User: The target is a bacterial protein of the carboxymuconolactone decarboxylase family, possibly just one domain. Where does this minibinder sit on it?

Target: MTIASLTTQGGCEPQLTVHINAALNVGLSPDEVIESIMHCIPYTGFPRVLNAIFVAKRIFEERNLLN

Starting binder: ESFAERIAERIERRIEEALENGLSADVIESFLESLAEPFEEYRDDPSEESLIRLADRGDRYIERLEREGFSEKQLSFFYALYMDIVLLFIFSN

Reply: It covers a largely hydrophobic, helical surface, including target I34, M38, F46, L50, I53 and F54, with charged residues and a terminal loop alongside. All structures and outcomes here are computed predictions, with no binding measurements behind them.

User: Each candidate alters the reference, meaning the best binder so far. What does E1D+R6E+L87F do?

Reply: The modelled interaction gets much weaker, with no reliable pose. Binder R6 forms a salt bridge with target D31, which glutamate could repel. Phenylalanine may also crowd the space L87 fills against target I34, M38 and I53. Neither cause is isolated.

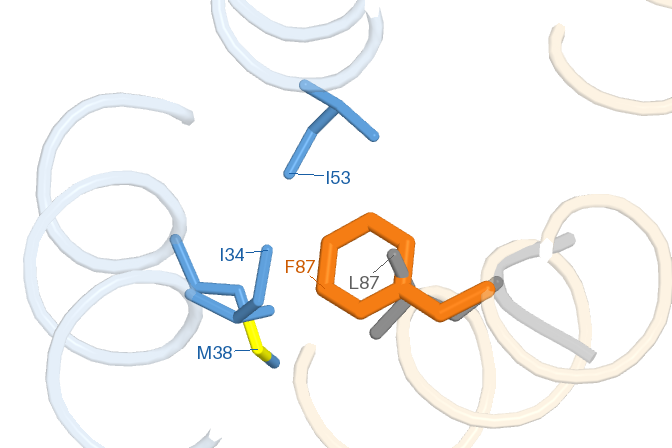
L87F beside target I34, M38 and I53, with the old side chain gray, the new orange and target residues blue. Throughout, dashed lines are the polar contacts of just the one model drawn; only those that persist from model to model count as bonds in the text.

User: What about D59A+F77L+L88F?

Reply: The predicted interaction is about the same, so the reference stays. Alanine packs against target F46, which aspartate only grazes, while binder positions 77 and 88 make no lasting target contact.

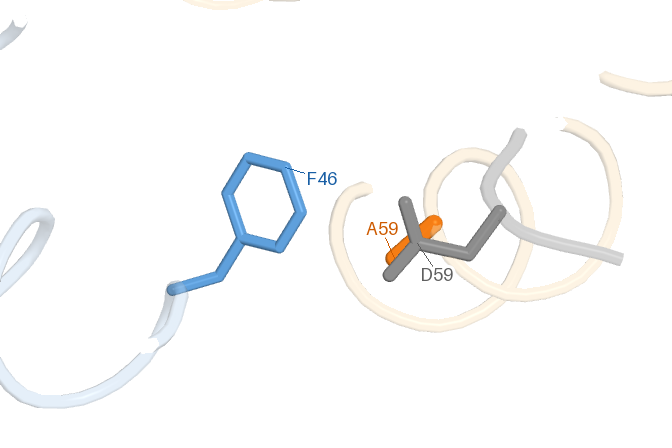
D59A beside target F46.

User: And L51A?

Reply: Modelled strength hardly moves, and the reference stands. Leucine touches target L50 and F54; alanine keeps only F54. Contacts elsewhere come and go, with binder A55 reaching target P47 and binder I90 losing target I53. The larger side chain seems dispensable.

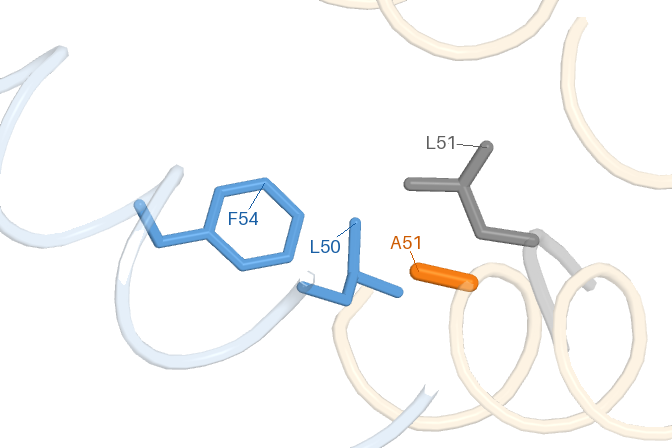
L51A beside target L50 and F54.

User: Does E72D matter?

Reply: The prediction is essentially unchanged. Neither acid, on binder helix 4, steadily touches the target, and the substitution is dropped.

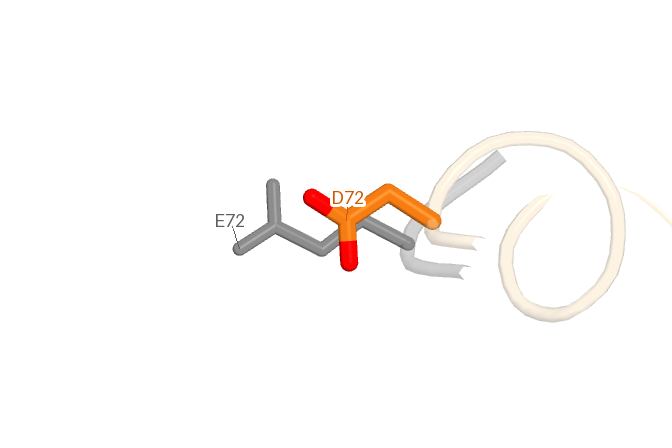
E72D, with no target residue close enough to show.

User: How does F77L fare alone?

Reply: It leaves the modelled interaction level and is not kept. Neither side chain engages the target, which probably explains the indifference.

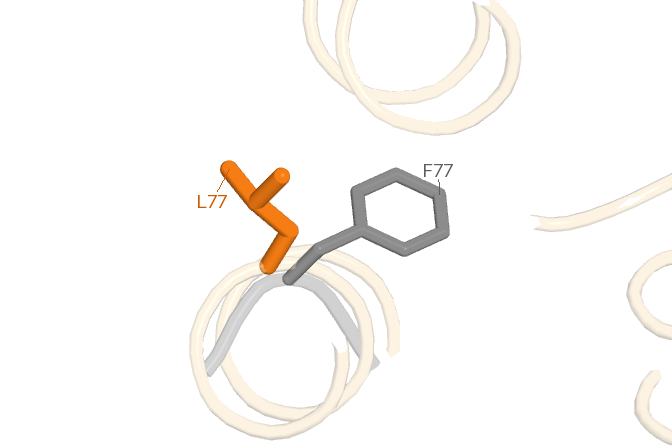
F77L, with no target residue nearby.

User: What happens with E1M+L51A+D59A?

Reply: The modelled interaction gets stronger, making this the reference. Binder A51 keeps target F54, A59 packs against target F46, and position 1 still just brushes target N67. Binder I52 and Y79 gain target L50 and F46, respectively. Smaller side chains may let helix 3 settle better, but both alanines appear earlier without benefit, so no single substitution earns the credit.

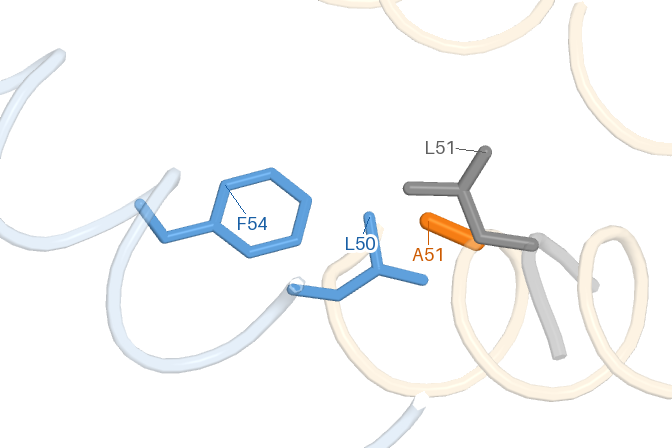
L51A beside target L50 and F54.

User: What does L87W do?

Reply: It makes the predicted interaction far weaker, and no dependable pose remains. Leucine nestles against target I34, M38 and I53. Tryptophan is probably too bulky there, which also fits the earlier phenylalanine result.

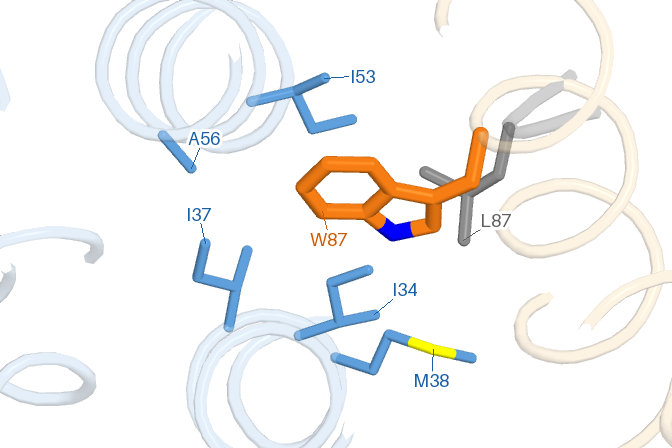
L87W among target I34, I37, M38, I53 and A56.

User: How about E48L+A51V+F91L?

Reply: The modelled interaction weakens sharply, leaving the pose uncertain. In the reference, binder E48 pairs with target R58 and, like A51, touches target F54. Binder F91 contacts target I34, I53, K57, F60 and L66. Losing the charge or the ring could each be costly.

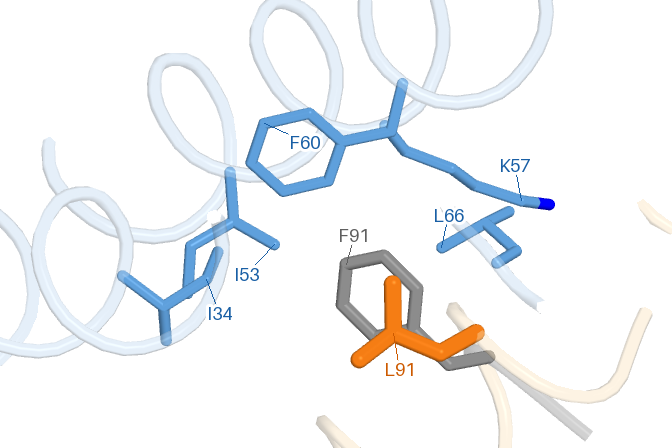
F91L among target I34, I53, K57, F60 and L66.

User: And A51K+I90M+F91L?

Reply: This is also much weaker in the model, without a trustworthy pose. Lysine puts a charge near target F54, and methionine replaces an isoleucine packed against target I53 and F54. F91L recurs, making it a suspect, though it never appears alone.

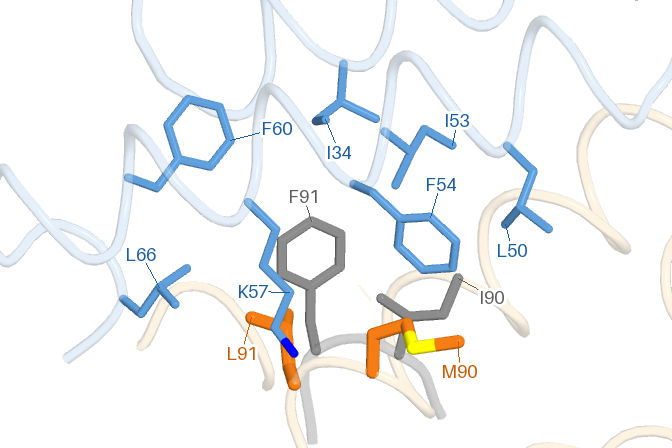
F91L and I90M near target I34, I53, F54, F60 and L66.

User: What comes of S2Y+E48H+M83I?

Reply: The modelled interaction gets weaker. Binder Y2 keeps target N67. H48 touches target L50, N51 and F54 and hydrogen-bonds to the N51 backbone, but the salt bridge to target R58 disappears. Binder I83 retains target M38 and I41 yet misses F46, which binder A59 also loses. These losses may outweigh the new contacts.

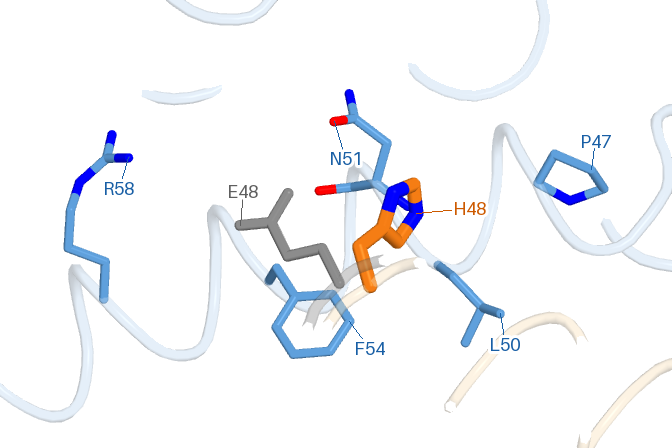
E48H near target P47, L50, N51, F54 and R58.

User: What about R6K+A55I+F91Y?

Reply: Predicted strength falls steeply, and no convincing pose emerges. Lysine keeps the charge facing target D31, but isoleucine adds bulk against target F46, and tyrosine brings a hydroxyl into binder F91's mostly nonpolar surroundings. Any of them could contribute.

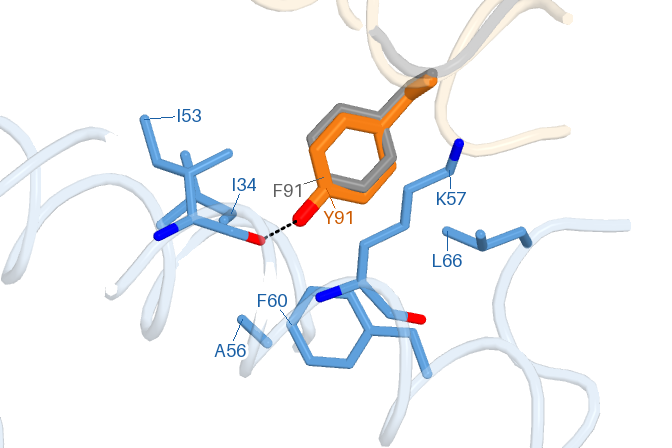
F91Y among target I34, I53, K57, F60 and L66.

User: How does A51W+A55T+Y79L do?

Reply: It gives a weaker modelled interaction. Binder W51 trades target F54 for L50, and T55 keeps target F46, while L79 loses it. Binder E48 and I52 also lose packing, suggesting that added bulk displaces helix 3.

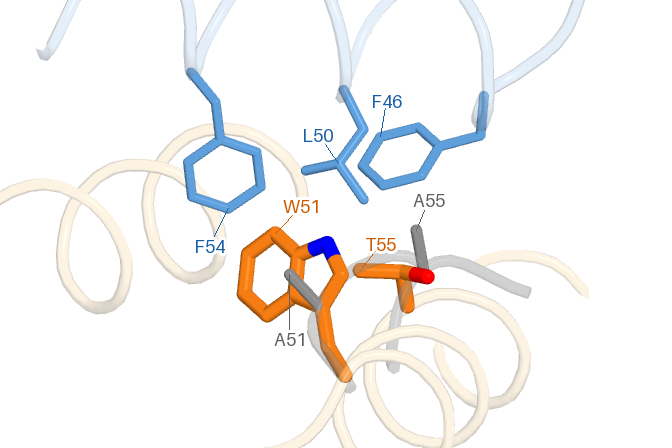
A51W and A55T beside target F46, L50 and F54.

User: And S47P?

Reply: There is no real change in the predicted interaction, so the reference holds. Proline, in a binder loop, rests against target F54, which serine only skims. Binder Y82 gains target F46, but binder A59 loses it and I52 loses target P47, perhaps balancing out.

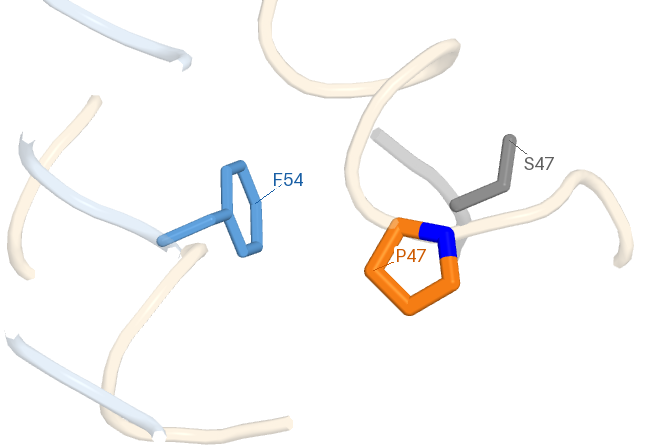
S47P beside target F54.

User: What does F70Y+Y79F+L88F bring?

Reply: A stronger modelled interaction, and all three substitutions enter the reference. Binder F79 keeps target F46 and adds I41, plausibly because a ring without a hydroxyl suits that nonpolar patch. Positions 70 and 88 have no persistent target contact, although indirect effects remain possible.

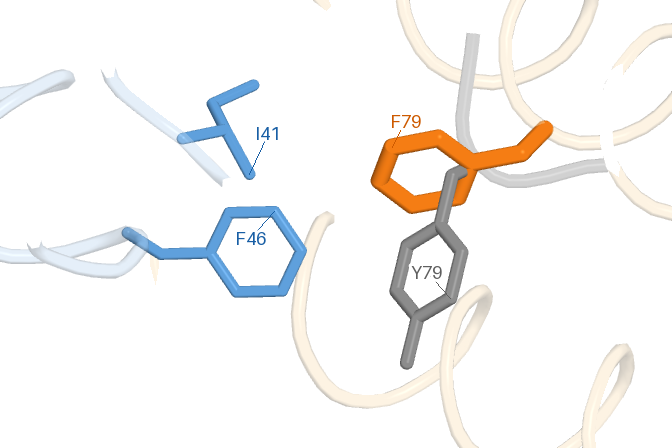
Y79F beside target I41 and F46.

User: What about R43A?

Reply: The modelled interaction strengthens, and this becomes the reference. The contacts do not explain why: position 43, in binder helix 2, has no steady target partner before or after, and binder F79 and M83 actually lose target I41.

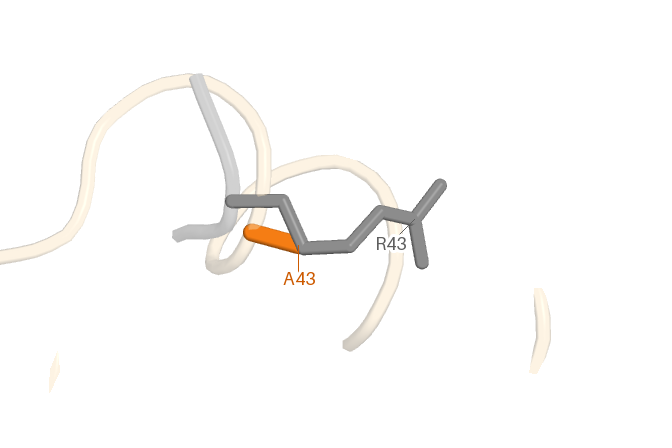
R43A, with no target residue close enough to show.

User: And R10Y+S47M+A55K?

Reply: The predicted interaction becomes much weaker. Binder Y10 hydrogen-bonds to target D31, where arginine only grazes E35, and M47 loses serine's faint touch on target F54. K55 still meets target F46, but its length and charge may unsettle helix 3: binder E48 loses target N51, and I52 loses target P47. Contacts to target I41 return without rescuing it.

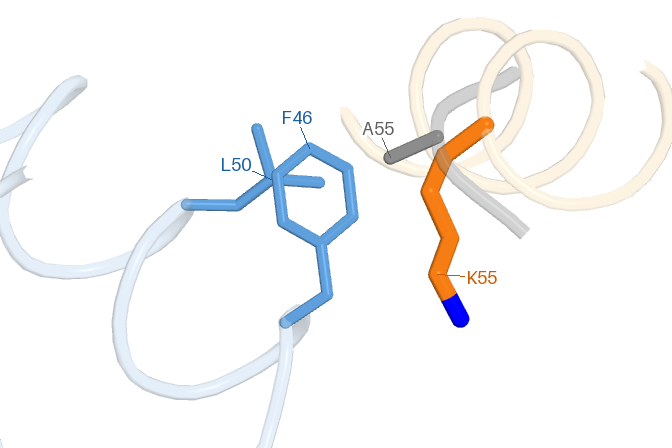
A55K beside target F46 and L50.

User: Which design is best overall?

Reply: The one carrying E1M+R43A+L51A+D59A+F70Y+Y79F+L88F. Its modelled interaction is much stronger than the starting binder's, and its interface is confidently predicted.

Final binder: MSFAERIAERIERRIEEALENGLSADVIESFLESLAEPFEEYADDPSEESAIRLADRGARYIERLEREGYSEKQLSFFFALYMDIVLFFIFSN

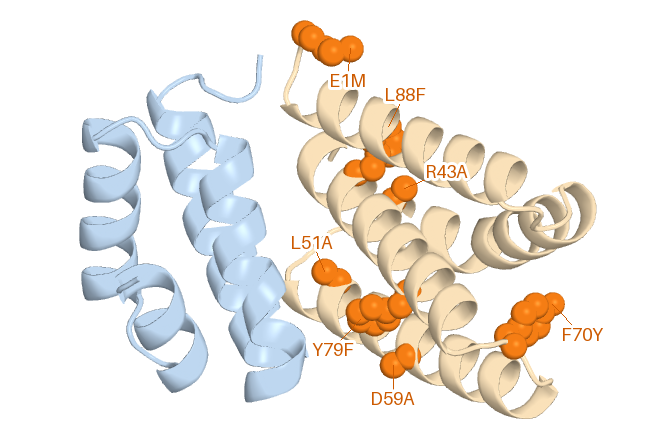
The final complex, with the target pale blue, the binder pale orange and side chains differing from the start as orange spheres.

User: What does this target want from a binder?

Reply: The predictions favor a closely fitted hydrophobic face on helix 4: leucine at 87 against target I34, M38 and I53, with F91 reaching target F60 and L66. Binder F79 and M83 cover target F46, while I90 packs on target I53 and F54 and hydrogen-bonds through its backbone to K57.

On helix 3, they favor alanines at 51, 55 and 59 against target F54 and F46, with binder I52 meeting target P47 and L50. At the edges, binder F3 packs near target P30 and L66, R6 pairs with target D31, and E48 hydrogen-bonds to target N51. Alanine at 43 helps for reasons unknown.

The clearest thing to avoid is a large aromatic at 87. Candidates that replace R6, E48 or F91, or enlarge A51 or A55, are also all predicted to be weaker, though those substitutions only occur in combinations.